Researcher: The target is a bacterial ubiquinone biosynthesis O-methyltransferase.

Target sequence: MQPCPLCQHLHADKFHQDKHRRYYRCQHCYLIYVDEADRFDAKAEKAHYDCHKNNLEDEGYRTFLSRFSEPLLLRVGETPQQGLDFGCGPGPLLAHMMRDAGHHIELYDIYYAPDKSVLNTQYDFVSCTEAIEHFYQPQNELELLLGLVKPGGWLGIMTKLARDESAFATWHYKNDLTHVIFFSKETFEFIATRYQLELQFVGNDVILLRKTQ

Starting minibinder sequence: NDEDEEDEQEQAEEMMYELKRMQRNLRSGHEITDLGFLLFAIQFENFIEDHPHLDVSEHEAYFKDILALFKKQQQ

Computed backbone of the complex, before any changes:
């Protein structure tokens, strides 16, 4: 059995199996993760992302993103600050919304904005929306994200939180076959303890982490 | 329970949004690969199977149009 990709714990429960994939839940951090043999490759991932092109006039998508941007920007404040939208995708509507709020926003996405030079500095805040569930190496990628945040700064994550196996079994979120890991409240509590972060949940899919000094 | 029913309705609305987005993208000439469409179709089929008591007639109508648009793109 593969170790937990977030905390490297050696023991996991068989959490669920559907006709496509096997899912384990770490006994230590409660991360749910897909068996390595059942994961799609980077080509499939990009093909899926290309289907998700949005435009700046999509009011439904803008409303969805505002559930994330409003609580994050409330914590960040009104004074213009430096932000990074990590995993921005093919249509960076969130970055446009945050720029409209007065902030400077850099973009990073392995497929659509791959300039790694933006990762060589720190930011007052970092957003990571609809991306963390695609991390094949979540320990490394989370540590990268946290390293991008200045002391006292914020990491905002938007991802749906997993519940029990009964809810997971019919959960639309697992039916996107490019989602390889799923986070629970317990998983973010583990992360906050491990990395000495302040943690706030907003609704069912927004997680705000503050890097304390 | 009531939380599960609200979750099911929310998921139905999310699937409808995804169908409308795919339809819009295909109508605007955005190129969808065979693999991208296959992954979308699997997601839709699993949604239907996961919610056998939900009225999905509108979802199915959108998918039928999407399939026709995708096949036209392939010509």
């Amino acid at each position: 059995m593969q170790p937990c990709p977030l905390c490297q714990h050696l023991h996991a429960d068989k959490f669920h199996q559907d006709k496509h994939r096997r899912y384990y839940r770490c006994q230590h951090c409660y991360l749910i993760y897909v068996d390595e043999a059942d994961r799609f490759d980077a080509k499939a991932e990009k093909a899926h992302y290309d289907c998700h092109k949005n435009n700046l006039e999509d009011e439904g998508y803008r409303t969805f993103l505002s559930r994330f941007s409003e609580p994050l920007l409330l914590r960040v404040g009104e004074t213009p600050q430096q932000g990074l939208d990590f995993g921005c995708g093919p249509g960076p509507l969130l970055a446009h919304m945050m720029r409209d709020a007065g902030h400077h926003i850099e973009l990073y996405d392995i497929y659509y904005a791959p300039d790694k030079s933006v990762l060589n500095t720190q930011y007052d805040f970092v957003s990571c929306t609809e991306a963390i569930e695609h991390f094949y190496q979540p320990q490394n990628e989370l540590e990268l994200l946290l390293g991008l945040v200045k002391p006292g700064g914020w990491l905002g994550i938007m991802t749906k939180l997993a519940r029990d196996e009964s809810a997971f079994a019919t959960w639309h979120y697992k039916n996107d076959l490019t989602h390889v890991i799923f986070f629970s409240k317990e998983t973010f509590e583990f992360i906050a303890t491990r990395y000495q972060l302040e943690l706030q949940f907003v609704g069912n899919d927004v997680i705000l982490l503050r890097k304390t000094q | 329970n009531d939380e599960d029913e609200e979750d099911e309705q929310e998921q139905a609305e999310e699937m409808m949004y995804e169908l409308k987005r795919m339809q819009r993208n295909l109508r605007s000439g955005h190129e969808i690969t065979d693999l991208g469409f296959l992954l979308f179709a699997i997601q839709f089929e699993n949604f239907i199977e996961d919610h056998p008591h939900l009225d999905v007639s509108e979802h199915e109508a959108y998918f039928k149009d999407i399939l026709a648009l995708f096949k036209k793109q392939q010509q």

Modeller: All structures and binding effects here are computed predictions, not experimental measurements.

Researcher: The first variant changes the binder's threonine 33 to histidine, at a loop position that grazes the target's Ala47. What happens?

Modeller: Affinity is expected to stay about the same. His33 rests more fully against Ala47, but that apparently adds little, and the starting design remains the parent sequence.

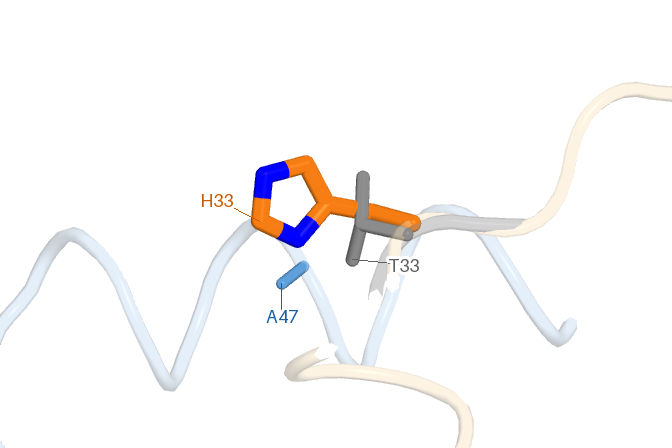
Threonine 33 to histidine beside the target's Ala47, with the old side chain gray, the new one orange and target residues blue. Dashes in these pictures mark polar contacts in a single prediction; the text counts only contacts that most of the models share.

Researcher: What about glutamine 11 to asparagine with glutamine 43 to alanine? In helix 1, Gln11 touches the target's Trp171 and His172 and hydrogen-bonds to the latter's backbone. In helix 2, Gln43 bonds to His172 and touches Asn175.

Modeller: The pair is expected to enhance affinity and joins the parent sequence. Asn11 bonds to the target backbone at both Thr170 and His172, while Ala43 keeps only the Asn175 contact. The shorter amide may fit that backbone better, though neither mutation can be credited alone.

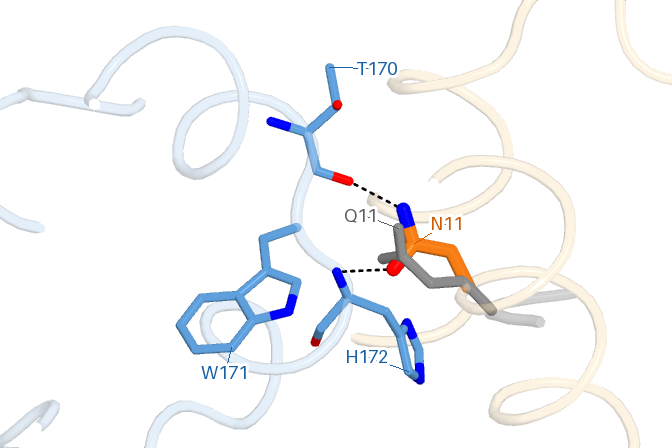
Glutamine 11 to asparagine, with the target's Thr170, Trp171 and His172.

Researcher: And glutamate 14 to lysine with leucine 35 to valine? Glu14, in helix 1, lies against the target's Lys160, and Leu35, in helix 2, against its Ala44 and Ala47.

Modeller: These are expected to reduce affinity sharply. No reliable binding arrangement emerges, so there are no new contacts to interpret. Lysine might repel Lys160, and valine might fall short of the alanines.

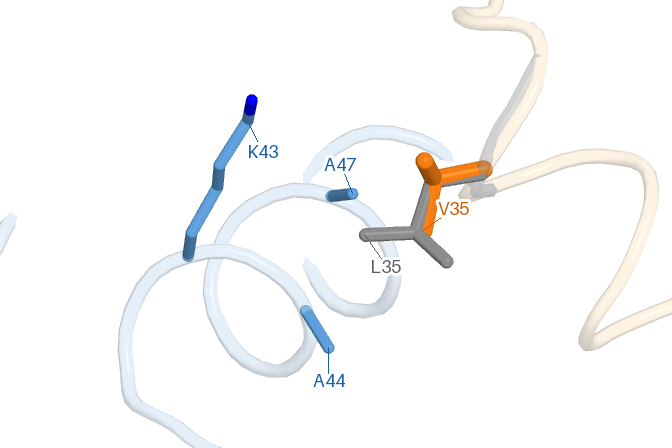
Leucine 35 to valine, with the target's Lys43, Ala44 and Ala47.

Researcher: Suppose we change glutamate 14 to threonine and methionine 15 to tyrosine. These neighbours touch the target's Lys160 and His172, respectively.

Modeller: That is expected to reduce affinity greatly. Both new residues meet His172, but position 14 leaves Lys160 and the binder's Glu18 loses His172. The missing negative charge or the bulky ring could be responsible.

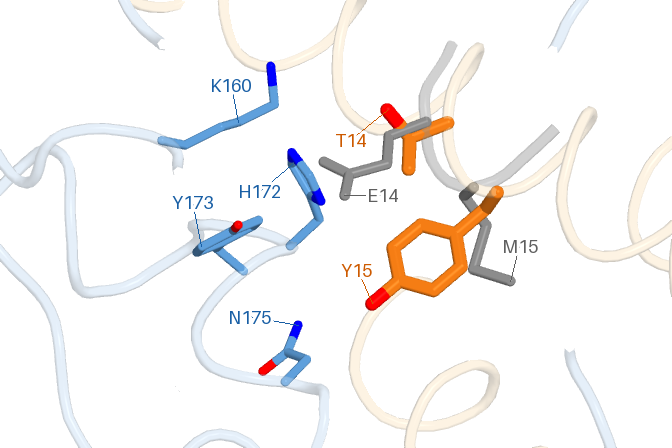
Glutamate 14 to threonine and methionine 15 to tyrosine, with the target's Lys160, His172, Tyr173 and Asn175.

Researcher: How does asparagine 46 to serine fare? From helix 2, Asn46 hydrogen-bonds to the target's His20 and touches its Asn175.

Modeller: It is expected to enhance affinity, so the parent sequence takes it on. Ser46 keeps Asn175 and gives up the His20 bond. The binder's His51 gains a bond to the target's Thr170 backbone, and its Glu18 switches from His172 to His52. A smaller side chain perhaps lets the helices settle more favorably.

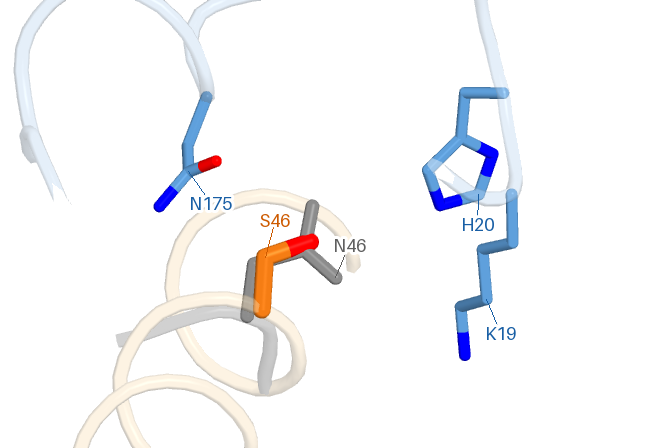
Asparagine 46 to serine, with the target's Lys19, His20 and Asn175.

Researcher: What about glutamate 3 to proline? At the start of helix 1, Glu3 forms a salt bridge with the target's Arg163.

Modeller: Little change in affinity is expected, and the parent sequence stands. Pro3 has no lasting hold on the target, suggesting that this bridge is dispensable. Proline is also often tolerated in a helix's first turn.

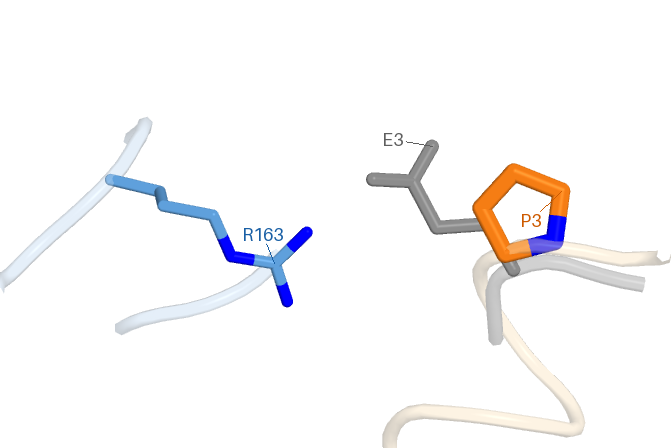
Glutamate 3 to proline, with the target's Arg163.

Researcher: Take aspartate 7 to glutamine with phenylalanine 63 to tyrosine. Asp7 also pairs with the target's Arg163, while Phe63, in helix 3, makes no consistent contact.

Modeller: Together they are expected to enhance affinity, and both are carried forward. Gln7 bonds to the target's Ala167 backbone and lies against Ala167 and Trp171, while the binder's Asp4 picks up a bridge to Arg163. Glutamine's reach and ability to donate a hydrogen bond may explain the gain. Tyr63 stays off the interface, but an indirect contribution is possible.

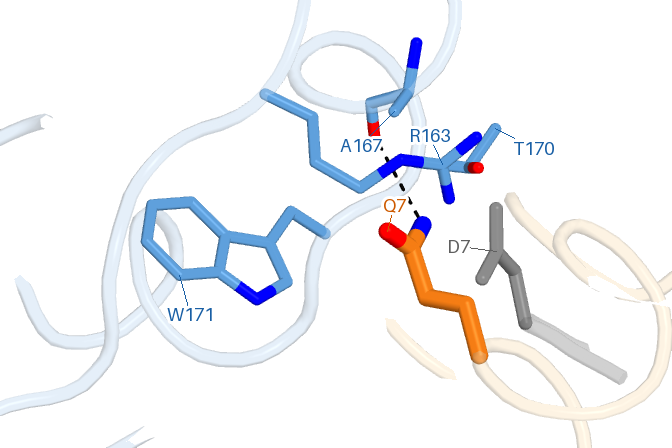
Aspartate 7 to glutamine, with the target's Arg163, Ala167, Thr170 and Trp171.

Researcher: And glutamate 10 to aspartate? In the parent sequence, this helix 1 residue has no stable target partner.

Modeller: Expected affinity hardly moves, so it is not adopted. Asp10 keeps the charge and likewise finds no partner.

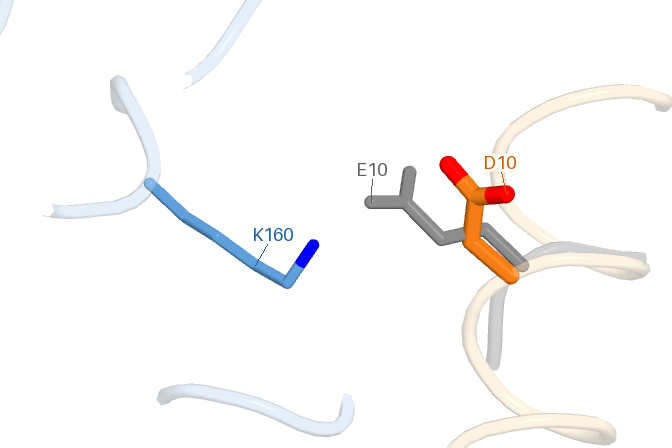
Glutamate 10 to aspartate, with the target's Lys160.

Researcher: What of glutamate 14 to aspartate with methionine 22 to serine? Glu14 now forms a salt bridge with the target's Lys160, and Met22, further along helix 1, touches its Cys51.

Modeller: This variant is expected to match the parent sequence, which stays. Asp14 preserves the bridge and bonds to His172, while Ser22 loses Cys51. Charge may matter more than length at position 14, although a gain there could mask a loss at 22.

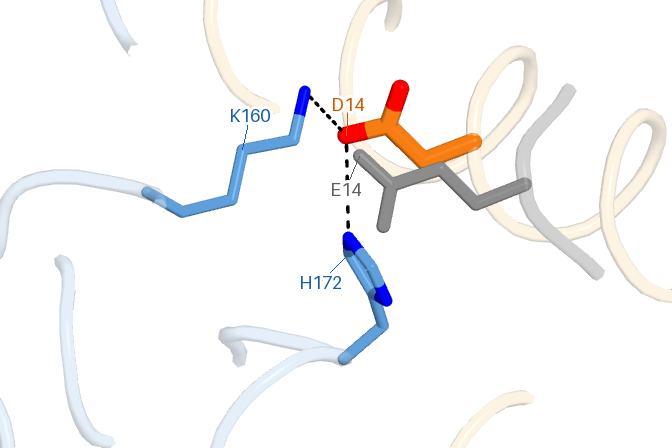
Glutamate 14 to aspartate, with the target's Lys160 and His172.

Researcher: How about aspartate 4 to methionine and glutamine 7 to methionine? Asp4 pairs with the target's Arg163, and Gln7 engages its Ala167 and Trp171.

Modeller: Expected affinity is greatly reduced. Met4 has no partner, and Met7 touches Ala167 without the backbone bond. The binder's Tyr17 also loses its bonds to the target's Asn54 and Asp58. Nonpolar side chains probably cannot replace the polar links here, though the two effects cannot be separated.

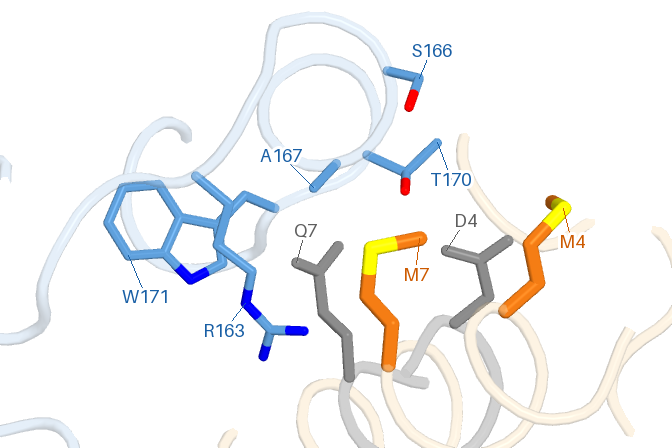
Aspartate 4 to methionine and glutamine 7 to methionine, with the target's Arg163, Ser166, Ala167, Thr170 and Trp171.

Researcher: Consider glutamate 14 to proline with arginine 24 to proline. These helix 1 residues form salt bridges with the target's Lys160 and Asp58, respectively.

Modeller: The combination is expected to reduce affinity severely. Pro14 loses contact, Pro24 only brushes the target's Cys51, and the binder's Glu3, Asp4 and Gln7 lose their polar links. Besides removing charges, prolines this far into a helix probably distort it.

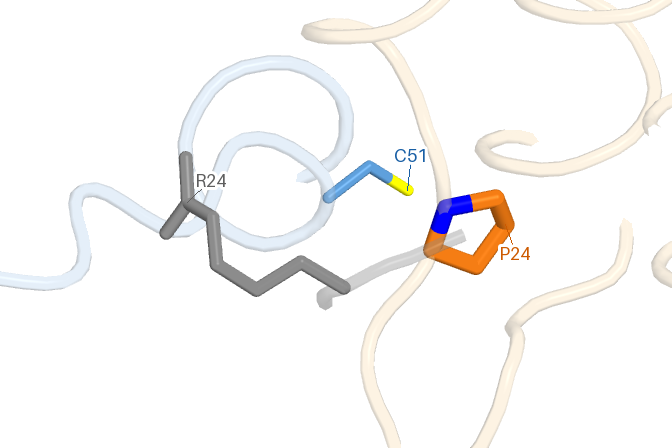
Arginine 24 to proline near the target's Cys51, with the old binder overlaid on the new pose.

Researcher: What about arginine 21 to methionine with asparagine 25 to glycine? From helix 1, Arg21 touches and hydrogen-bonds to the target's His52, and Asn25 bonds to its Cys51 backbone.

Modeller: No real shift in affinity is expected, and neither is kept. Met21 lies against the target's Asn55 and Asp58, and Gly25 skims Asn54. The old bonds may be worth little, or the new contacts may compensate.

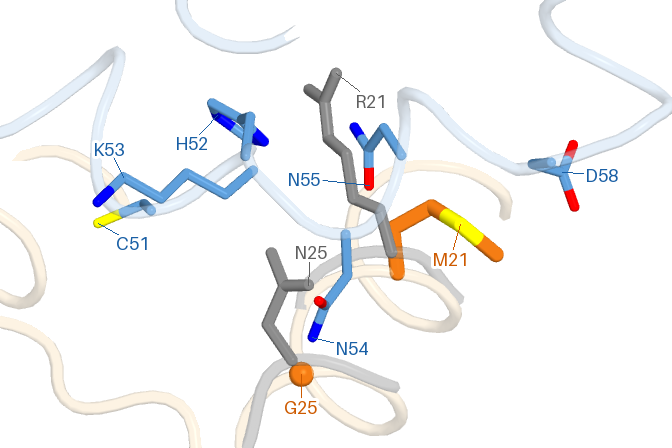
Arginine 21 to methionine and asparagine 25 to glycine, with the target's Cys51 through Asn55 and Asp58.

Researcher: And arginine 21 to tryptophan alone, at that same His52 contact?

Modeller: Affinity is expected to hold level, leaving the parent sequence unchanged. Trp21 spreads over the target's Cys51, His52 and Lys53 and bonds to the Lys53 backbone. However, the binder's Tyr17 and His30 lose bonds to the target's Asn54 and Asp50, respectively, possibly cancelling any benefit.

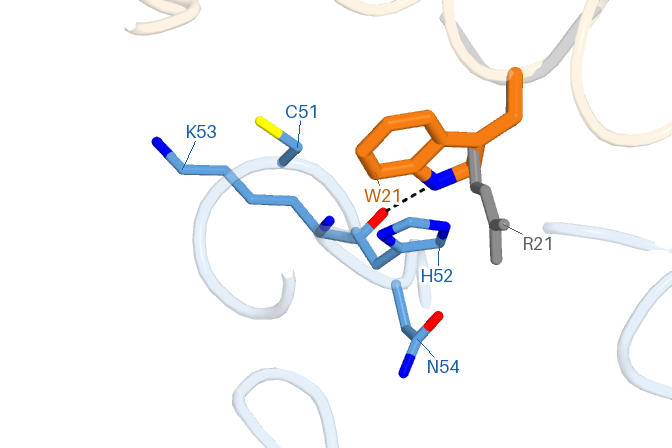
Arginine 21 to tryptophan, with the target's Cys51, His52, Lys53 and Asn54.

Researcher: What happens with alanine 43 to aspartate and aspartate 50 to glutamate, both in helix 2? Ala43 lightly contacts the target's His172 and Asn175, while the binder's Asp50 touches Thr170 and bonds to Asn175.

Modeller: The expected effect on affinity is negligible, so they are left out. Asp43 bonds to His172, but the binder's Met15 and Glu18 lose that partner. Glu50 keeps the old contacts and pairs with the target's Lys174, yet approaches its negatively charged Asp18. Gains and losses seem to balance.

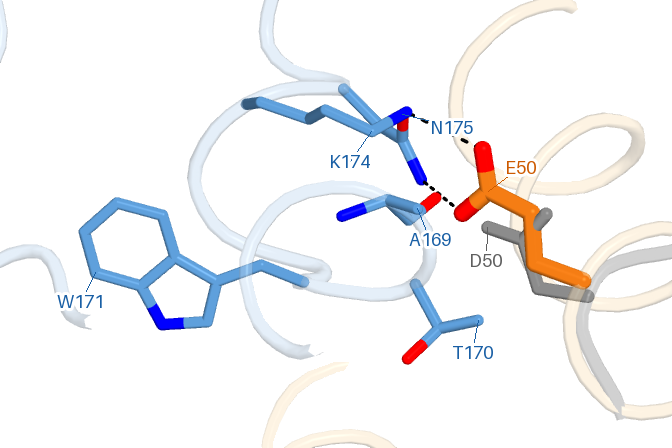
Aspartate 50 to glutamate, with the target's Ala169, Thr170, Trp171, Lys174 and Asn175.

Researcher: How about glutamate 3 to valine with glutamate 10 to glutamine? Glu3 pairs with the target's Arg163, and Glu10 has no regular contact.

Modeller: They are expected to reduce affinity and are dropped. Neither new residue engages the target. Since proline at position 3 loses the same bridge harmlessly, the contacts do not explain this. Removing further negative charge near the target's Lys160 is one possible cause.

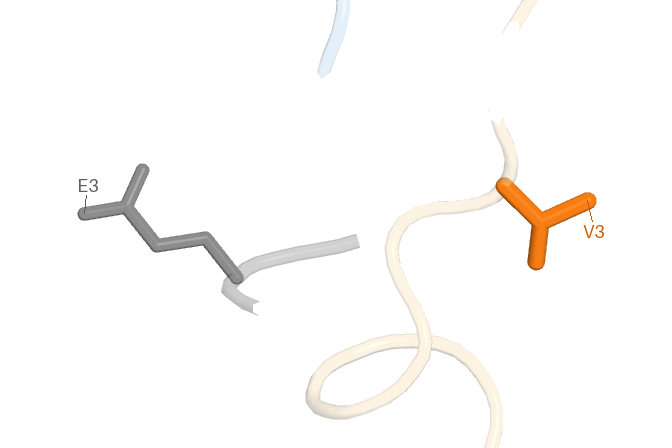
Glutamate 3 to valine, with the old binder overlaid on the new pose and no target residue close enough to draw.

Researcher: And arginine 21 to aspartate with glutamate 49 to aspartate? Arg21 bonds to the target's His52, and Glu49, in helix 2, forms a salt bridge with its Lys19.

Modeller: Affinity is expected to be much as before, and the parent sequence is retained. Asp21 still bonds to His52, though close to the target's like-charged Asp58, and Asp49 scarcely reaches Lys19. Both positions appear forgiving.

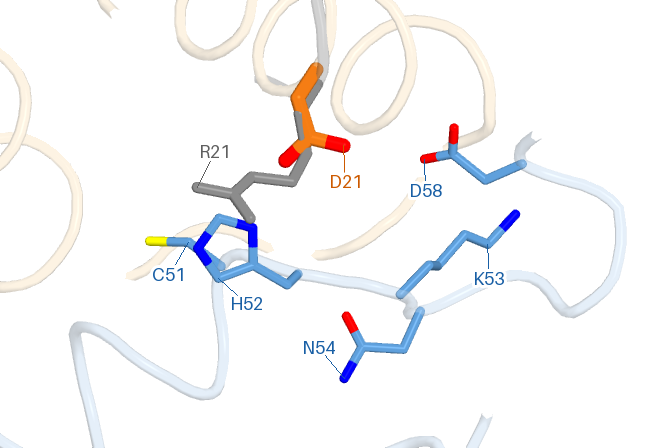
Arginine 21 to aspartate, with the target's Cys51 through Asn54 and Asp58.

Researcher: Which design comes out best overall?

Modeller: The one carrying Gln7, Asn11, Ala43, Ser46 and Tyr63. It is expected to enhance affinity greatly over the start, and its interface is predicted with confidence.

Final sequence: NDEDEEQEQENAEEMMYELKRMQRNLRSGHEITDLGFLLFAIAFESFIEDHPHLDVSEHEAYYKDILALFKKQQQ

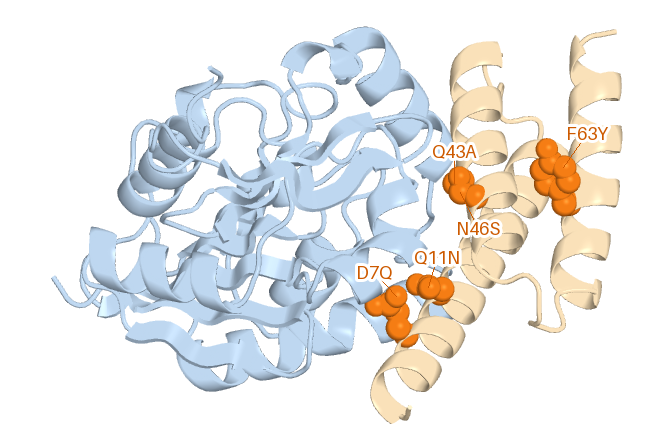
The final complex, with the target pale blue, the binder pale orange and side chains that differ from the start as orange spheres.

Researcher: So what does this target want from a binder?

Modeller: The predictions favor amides at binder positions 7 and 11, bonding to the target backbone at Ala167, Thr170 and His172, and an acid at 14 facing Lys160. They also favor serine over asparagine at 46, the only gain traced to a single mutation. Alanine suffices at 43, and positions 21 and 33 tolerate change.

The best model also sets the binder's Tyr17 and Arg24 against the target's Asp58, its Asp50 against Asn175, and its Leu35 and Leu39 against the helix bearing Ala44, though their individual worth is unresolved.

The predictions argue against prolines deep in helix 1, methionines at both 4 and 7, and removing the acid at 14 or both acids at 3 and 10. Each of those warnings rests on paired mutations.